# Editing a nanobody against a HicA family toxin

A glutamine projects from a helix of the target, a type II toxin-antitoxin system HicA family toxin, beside the exposed edge of a strand. The starting nanobody runs its CDR3 loop between the two, while CDR2 meets a glycine-rich target loop. Every structure and outcome here is a computed prediction, and no binding has been measured.

Target sequence: MGQRLPPVKWKELVKKLQQFGFSGPFIGGRHPYMVKGNLVLTIPNPHKGDIGIVLLLKILKQARINKDEWLNQ

Starting nanobody: QVQLVESGGGSVQAGGSLRLSCAASGKTFSLYLMGWFRQAPGKEREGVAALIPSSGNRYYADSVKGRFTVSLDNAKNTVYLQMNSLKPEDTALYYCAAAEKSRDRDALTMQINYWGQGTQVTVSA

In silico complex, binder last:
């Protein structure tokens, strides 16, 4: 059984995505985004509270980031 | 099919200004996002600024916010990057990029479909 994926604050998510090679964040409109290669990834900012586990799993899946690699950083 | 051609690069001293242009041609109606990336020697390509033509929303990297402005001339299908208060750290090859509209309304991602050839910006101390 693998480790559970905890919620994260938006700034922590961004910092970790930078470690996975994403540049940004790019802020200006309603939803910030980050970029890796040709992939543009939207990173909604809740402004209060954490990014919940459902959204975080969607972000990691669409960023093509393995859950185990994410947890080991 | 869309083609992107950059111009306006050059050499300036720190504190100076440059304006980059990116002319888009072809089926530009399909474009959703247009923007600028840069790559310095030995570093990964990074996003700089972008805009969404339909809404006018503009986006910036933290390192350039307040100094760079992205804008669009719809009549000419040309995106500009006005770069003010330039620093040696801004030295890079600057690329224009564009992404087409996504039909998947629930997607958090889109793909950059088109890249220009790049234009060099060099900022000396």
């Amino acid at each position: 059984m693998g480790q559970r994926l905890p919620p994260v604050k938006w700034k922590e998510l961004v910092k970790k995505l930078q470690q996975f090679g994403f540049s940004g964040p790019f802020i200006g409109g309603r939803h910030p985004y980050m970029v890796k290669g040709n992939l543009v990834l939207t990173i909604p900012n809740p402004h209060k509270g954490d990014i919940g586990i459902v959204l975080l799993l969607k972000i990691l899946k669409q960023a093509r980031i393995n859950k185990d690699e994410w947890l080991n950083q | 099919q869309v083609q992107l051609v950059e111009s306006g690069g050059g050499s300036v001293q720190a504190g100076g200004s440059l304006r980059l242009s990116c002319a888009a041609s072809g089926k530009t109606f399909s474009l959703y996002l247009m923007g600028w990336f840069r790559q310095a020697p030995g570093k990964e390509r990074e996003g700089v600024a972008a805009l969404i033509p339909s809404s006018g929303n503009r986006y910036y990297a933290d390192s350039v916010k307040g100094r760079f402005t992205v804008s669009l001339d719809n009549a000419k299908n040309t995106v500009y990057l006005q770069m003010n208060s330039l620093k040696p750290e801004d030295t890079a090859l600057y690329y224009c990029a564009a992404a087409e509209k996504s039909r998947d309304r629930d997607a958090l991602t889109m793909q950059i479909n088109y890249w220009g050839q790049g234009t060099q910006v060099t900022v000396s101390a």

Residues are numbered sequentially along each chain, without an antibody numbering scheme. Each trial edits the parent sequence, meaning the best binder so far, and is compared with it.

## Trial 1: Thr109 to Gly

The binder's Thr109, in CDR3, rests against target Leu39, Leu41 and that glutamine, Gln62, which also hydrogen-bonds to its backbone. The binder with Gly here is predicted to bind less avidly than the parent sequence. It has no reliable pose. Losing the side chain probably removes packing and loosens the loop, and the edit is dropped.

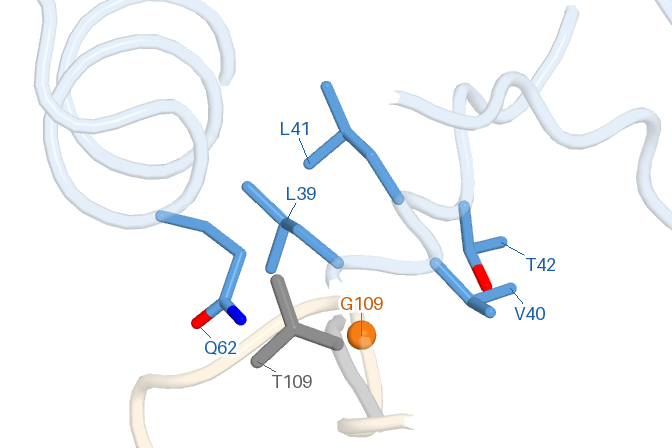
Thr109 to Gly near target Leu39, Leu41 and Gln62, with the old side chain gray, the new orange and target residues blue. The close-ups each come from a single predicted structure, whose polar contacts are dashed; the text goes by what most predictions agree on, which may be fewer bonds.

## Trial 2: Leu33 to Pro and Ile112 to Leu

The binder's Leu33, in CDR1, grazes target Tyr33. Ile112, in CDR3, pairs its backbone with target Asn38 and packs against Asn38 and Val40. The edited form performs worse in the prediction, with no dependable placement on the target. Proline may distort the backbone, or leucine's different branching may fit poorly. Neither edit is kept.

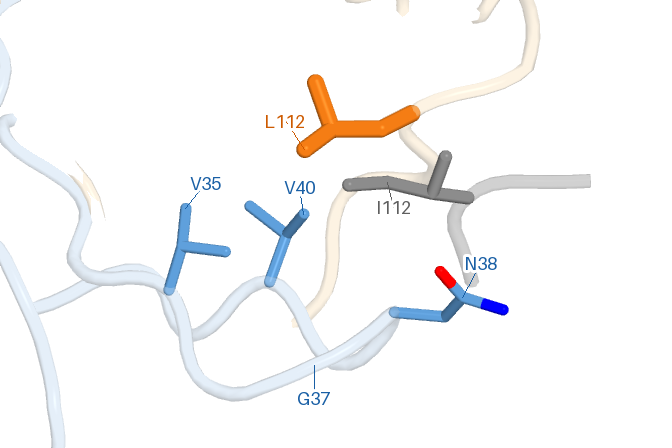
Ile112 to Leu beside target Val35, Asn38 and Val40.

## Trial 3: Ala99 to Val and Thr109 to Ala

The binder's Ala99, in CDR3, has no steady target contact, while Thr109 meets target Leu39, Leu41 and Gln62. Together the edits seem to enhance predicted affinity greatly, and both enter the parent sequence.

Val99 just brushes target Val40. Ala109 keeps the backbone bond and packing with Gln62 but leaves the leucines, and the binder's Leu108 stops packing on Gln62. A smaller side chain may let the loop settle more comfortably, though this trial cannot divide the credit.

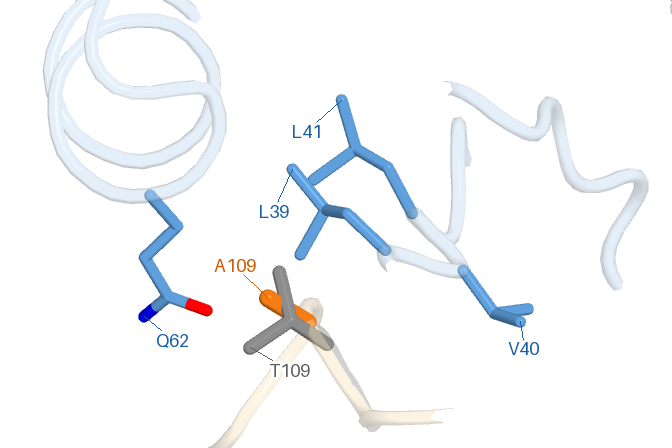
Thr109 to Ala among target Leu39, Val40, Leu41 and Gln62.

## Trial 4: Ala50 to Asn and Ala109 to Glu

The binder's Ala50, in CDR2, lightly touches target Tyr33, and Ala109 sits against target Gln62. This variant is predicted to bind far less tightly, and no trustworthy pose emerges. Glutamate would bring a charge close to the target's leucines, and asparagine may crowd the tyrosine. Either could be responsible, and both are discarded.

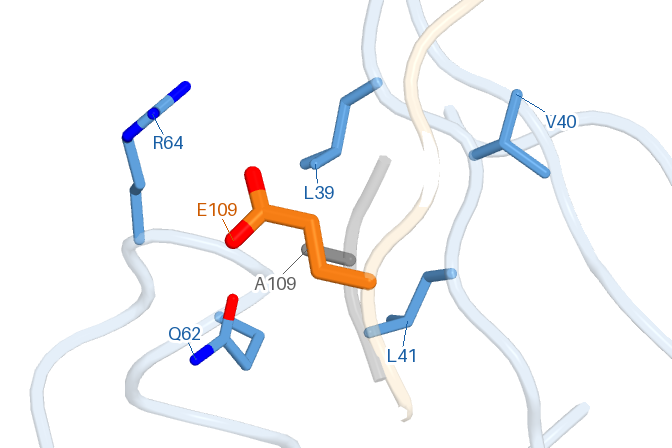
Ala109 to Glu near target Leu39, Leu41, Gln62 and Arg64.

## Trial 5: Tyr59 to Trp and Asp106 to Asn

The binder's Tyr59, in CDR2, lies against target Phe26, Ile27, Gly29 and Tyr33. Asp106, in CDR3, bonds through its backbone to target Lys58. The expectation is that these edits weaken binding greatly, so the parent sequence stands.

Asn106 keeps the backbone bond, but the pose shifts. Trp59 now lies along target Ser23 to Phe26 and hydrogen-bonds to the Gly24 backbone, while the binder's Asn57 and Ala61 lose their packing. The larger ring may not fit tyrosine's place, although removing a negative charge near Lys58 could also matter.

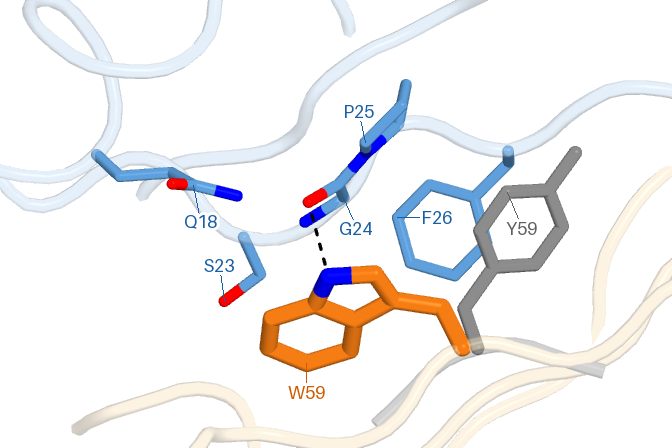
Tyr59 to Trp by target Ser23, Gly24, Pro25 and Phe26, with the old binder laid onto the new pose.

## Trial 6: Met110 to Arg

The binder's Met110, in CDR3, packs on target Val40 and pairs backbones with it. The binder with Arg should bind more avidly, according to the model, and the edit is carried forward. The backbone bond survives while the packing disappears. The contacts do not explain the gain, but they suggest that the main chain is what matters for gripping the strand here.

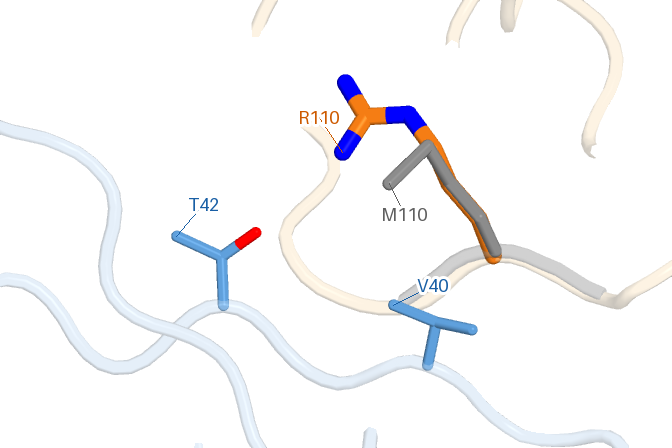
Met110 to Arg beside target Val40 and Thr42.

## Trial 7: Ala107 to Pro and Ala109 to Thr

The binder's Ala107, in CDR3, skims target Gln62, while Ala109 packs on it and bonds to it through the backbone. This form performs worse than the parent sequence in the prediction and is set aside.

Pro107 grazes target Thr42, and Thr109 packs on Leu39 and Gln62. Some contacts appear elsewhere, but binder residues 106, 108 and 109 lose their backbone bonds to target Lys58 or Gln62, and Leu108 leaves target Pro44. A rigid proline or a branched threonine could each pull the loop off the helix.

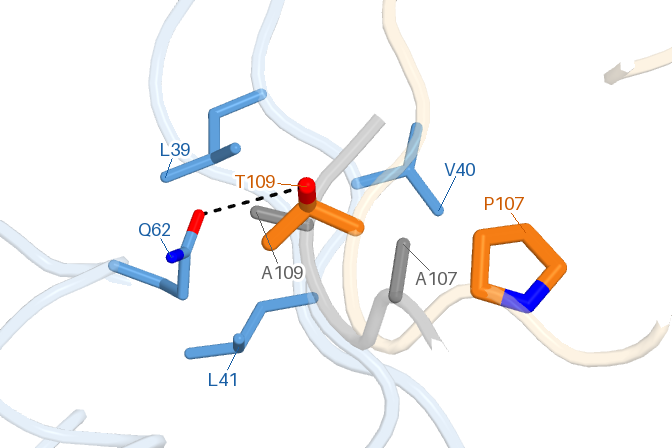
Ala109 to Thr and Ala107 to Pro near target Leu39, Leu41 and Gln62.

## Trial 8: Ala109 to Met

The binder's Ala109 offers only a methyl group and its backbone to target Gln62. Methionine seems to diminish predicted affinity sharply, and alanine stays. Met109 keeps the backbone bond and reaches target Phe22, Leu39, Leu41 and Ala63 as well as Gln62. More contact need not mean a better fit: the long side chain may be wedged into too little room.

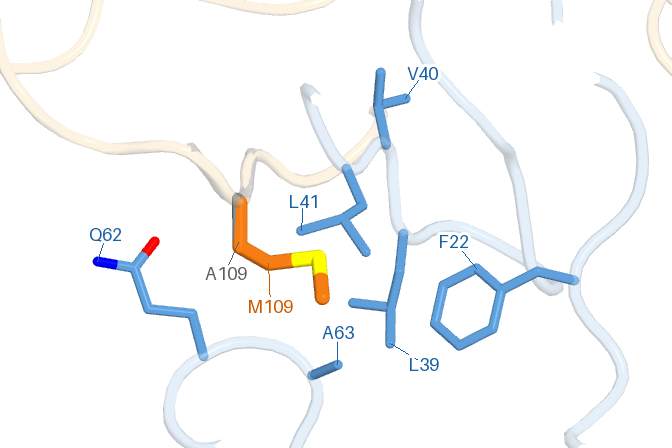
Ala109 to Met among target Phe22, Leu39, Leu41, Gln62 and Ala63.

## Trial 9: Leu108 to Glu

The binder's Leu108, in CDR3, nestles among target Thr42, Pro44, Lys58 and Ile59, with backbone bonds to Thr42 and Gln62. The Glu variant is predicted to bind far less tightly and is rejected. It finds no convincing pose. Despite the nearby lysine, this hollow is largely nonpolar, and burying a carboxylate there is probably costly.

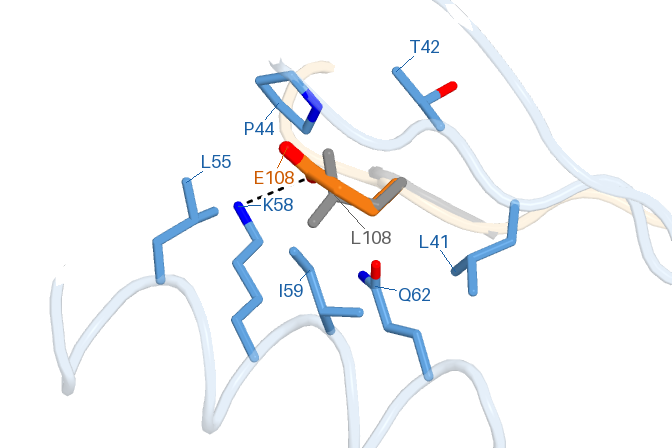
Leu108 to Glu amid target Thr42, Pro44, Leu55, Lys58 and Ile59.

## Trial 10: Arg58 to Leu and Ile112 to Pro

The binder's Arg58, in CDR2, brushes target Ile27 and Gly28, and Ile112 packs on target Asn38 and Val40 while pairing backbones with Asn38. The model's verdict is that the edits weaken binding greatly, and neither is kept.

Leu58 remains a glancing contact. Pro112 still packs, but its backbone bond is gone, as is the bond from the binder's Trp115 to Asn38. Gains elsewhere, including a salt bridge from binder Asp106 to target Lys58, do not compensate. Proline lacks an amide hydrogen and plausibly disrupts the strand pairing, though Leu58 may contribute.

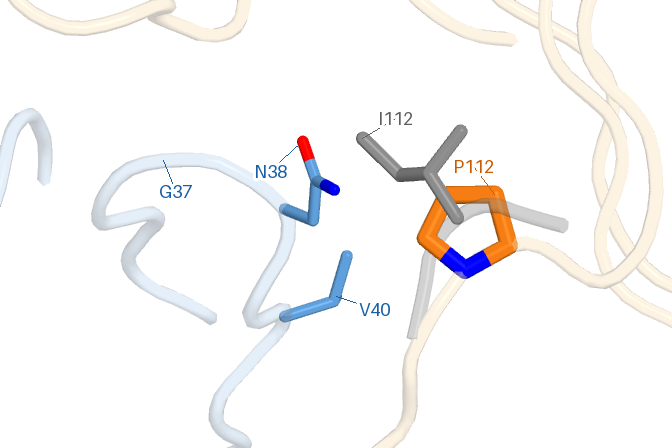
Ile112 to Pro beside target Gly37, Asn38 and Val40.

## Trial 11: Ala109 to Ser

The binder's Ala109 rests its methyl group on target Gln62, near the target's leucines. The binder with Ser is expected to bind far less avidly, so the parent sequence is unchanged. Serine keeps alanine's contacts and adds a side-chain hydrogen bond to Gln62. The contacts alone do not explain the loss, but that bond may not repay the cost of stripping water from a hydroxyl.

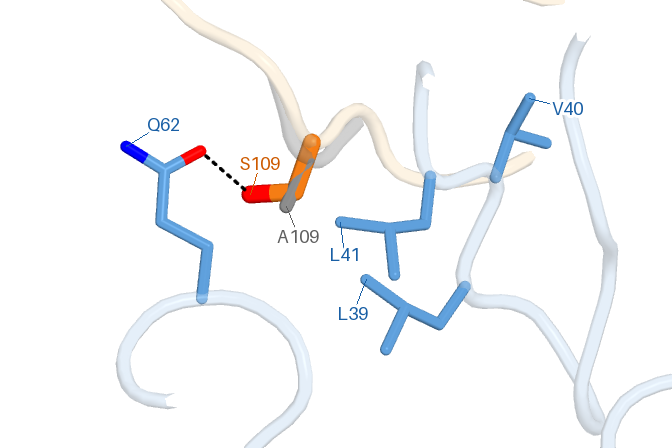
Ala109 to Ser near target Leu39, Leu41 and Gln62.

## Trial 12: Ala109 to Gly

Glycine removes the methyl group with which the binder's Ala109 touches target Gln62. This form performs worse in the prediction and is dropped. The backbone bond persists, but the packing is lost. Across the variants at this position, alanine appears to offer enough side chain to pack and steady the loop without adding bulk or polarity.

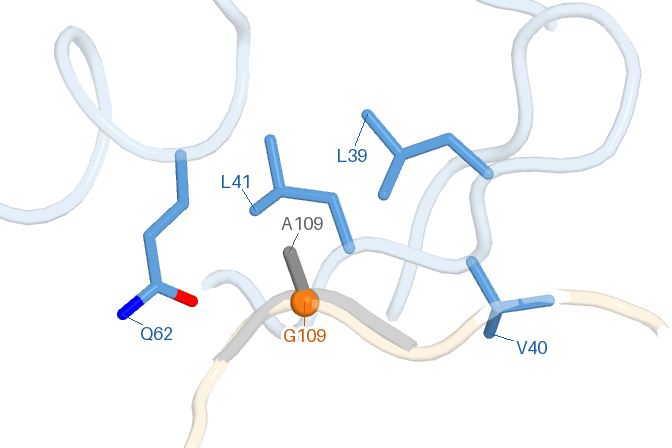
Ala109 to Gly near target Leu39, Leu41 and Gln62.

## Trial 13: Asn57 to Asp

In the current parent sequence, Asn57 of CDR2 makes no lasting contact with the target. Aspartate seems to enhance predicted affinity, and it is carried forward.

Asp57 packs on target Gly29, hydrogen-bonds to the Arg30 backbone and forms a salt bridge with the Arg30 side chain. Binder Arg58 and Tyr60 gain backbone pairing with target Gly29 and Ile27, although Tyr59 leaves target Gly28 and Leu108 loses a bond to target Thr42. Adding a complementary charge with almost no change in shape probably pins down the flexible target loop.

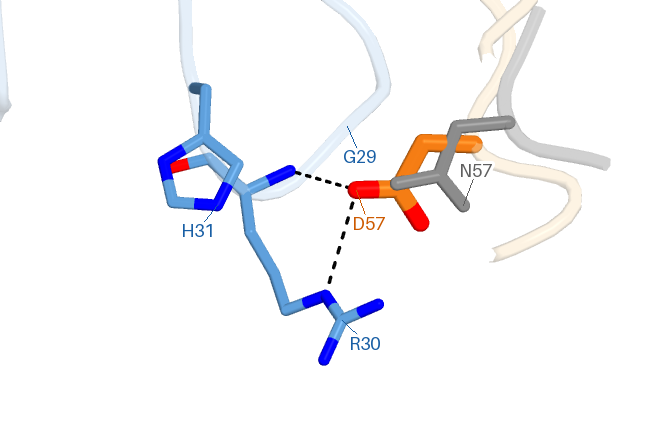
Asn57 to Asp beside target Gly29, Arg30 and His31.

## Trial 14: Ala50 to Asp

The binder's Ala50 makes only faint contact with target Tyr33. The Asp variant is predicted to bind far less tightly, has no credible pose and is discarded. As asparagine also hinted, this spot may have little tolerance for a larger polar group. A faint contact does not guarantee spare room.

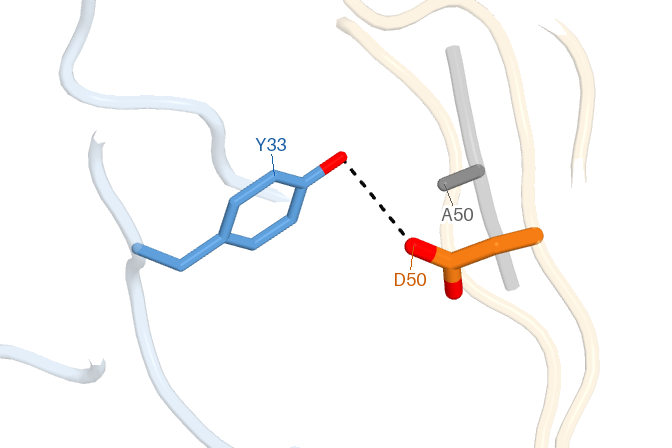
Ala50 to Asp beside target Tyr33.

## Trial 15: Ile52 to Asn and Ser102 to Thr

Neither the binder's Ile52, in CDR2, nor Ser102, in CDR3, touches the target consistently. The prediction is that the pair strengthens binding, and both join the parent sequence. The new residues make no steady contact either, so the interface offers no explanation. An effect on the binder's own loop shapes is possible.

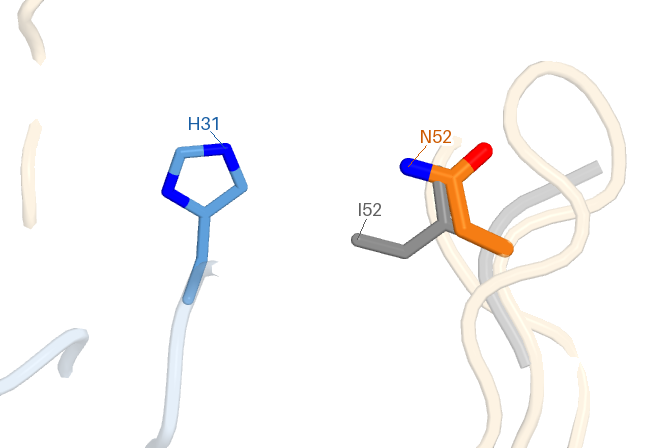
Ile52 to Asn with target His31.

## Trial 16: Leu33 to Ile and Asp57 to Glu

The binder's Leu33 now packs on target Tyr33. Asp57 lies against target Gly29 and Arg30, bonding to the arginine's backbone and side chain. The edited binder should bind far less avidly, by the model's estimate, and is not kept.

Ile33 loses touch with the tyrosine. Glu57 retains the bond to the Arg30 backbone but not the salt bridge, and binder Arg58 and Tyr59 lose their bonds to target Gly29 and His31. Glutamate may be too long for this arrangement, though the lost leucine packing could share the blame.

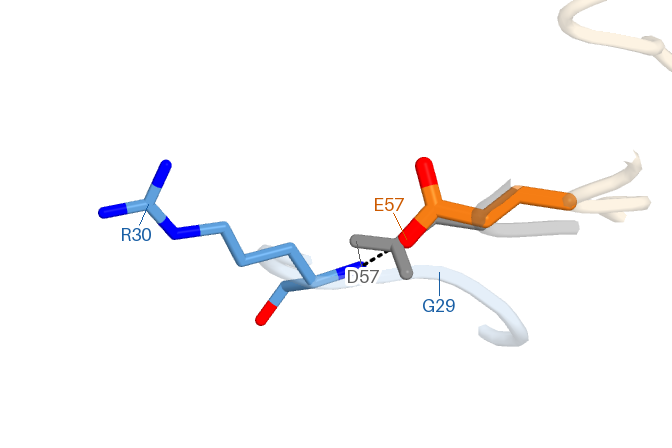
Asp57 to Glu beside target Gly29 and Arg30.

## Trial 17: Arg58 to Phe and Tyr59 to Trp

The binder's Arg58 pairs backbones with target Gly29. Tyr59 packs on target Phe26, Ile27, Gly29 and His31 through Tyr33, and hydrogen-bonds to the His31 backbone. This form performs far worse in the prediction, and the parent sequence stands.

Phe58 makes no steady contact. Trp59 still packs on part of the loop but loses the His31 bond, and binder Asp57 loses its bond to the target's Arg30 backbone. Tyrosine's size and hydroxyl probably suit this loop better, although tryptophan is never tested alone.

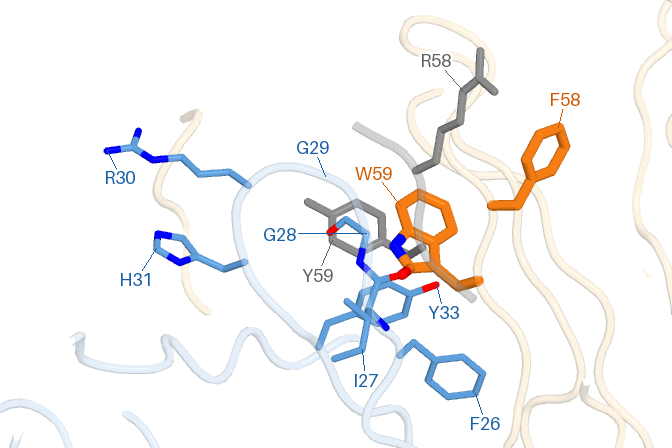
Tyr59 to Trp and Arg58 to Phe along target Phe26 to His31 and Tyr33.

## Trial 18: Ala107 to Ser

The binder's Ala107 only skims target Gln62. Serine seems to leave predicted affinity intact and makes the same glancing contact, which suggests that this peripheral position tolerates a small polar group. With no clear gain, alanine stays.

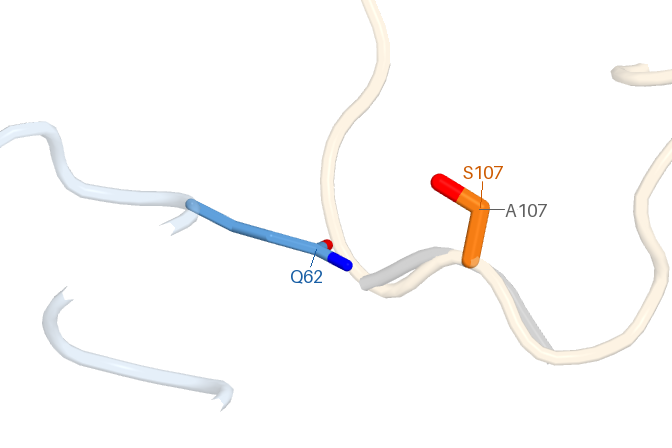
Ala107 to Ser beside target Gln62.

## The resulting design

The best design is the parent sequence from trial 15. It carries Ile52 to Asn, Asn57 to Asp, Ala99 to Val, Ser102 to Thr, Thr109 to Ala and Met110 to Arg. It is predicted to bind far better than the starting nanobody, with a confidently modelled interface.

Final nanobody: QVQLVESGGGSVQAGGSLRLSCAASGKTFSLYLMGWFRQAPGKEREGVAALNPSSGDRYYADSVKGRFTVSLDNAKNTVYLQMNSLKPEDTALYYCAAVEKTRDRDALARQINYWGQGTQVTVSA

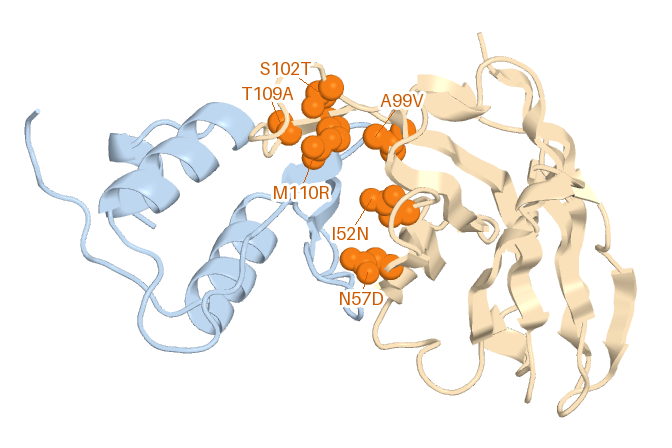
The final complex, with the target pale blue, the binder pale orange and side chains that differ from the start as orange spheres.

## What this target wants from a binder

The predictions favor a CDR3 whose backbone pairs with target Asn38, Val40 and Thr42 and bonds to Lys58 and Gln62 on the helix. Binder position 108 suits a nonpolar leucine against target Pro44 and Ile59. Position 109 does best with alanine, ahead of smaller, larger or polar residues. Arginine is preferred to methionine at 110, and Ile112 and Trp115 hold target Asn38.

At the target's glycine-rich loop, the predictions favor a short acidic Asp57 facing target Arg30, Tyr59 lying along the loop, and backbone pairing from binder residues 58 and 60. Binder Leu33 packs on target Tyr33, with a small Ala50 nearby. Val99, Asn52 and Thr102 come with predicted gains, but their individual roles are unresolved.

The predictions argue against acidic residues at binder positions 50 and 108. Less conclusively, since these edits came in pairs, they also discourage proline at 33, 107 or 112, glutamate at 57 and tryptophan at 59. Extra contacts alone are a poor guide here, and the favored side chains are those that fit while preserving the backbone hydrogen bonds.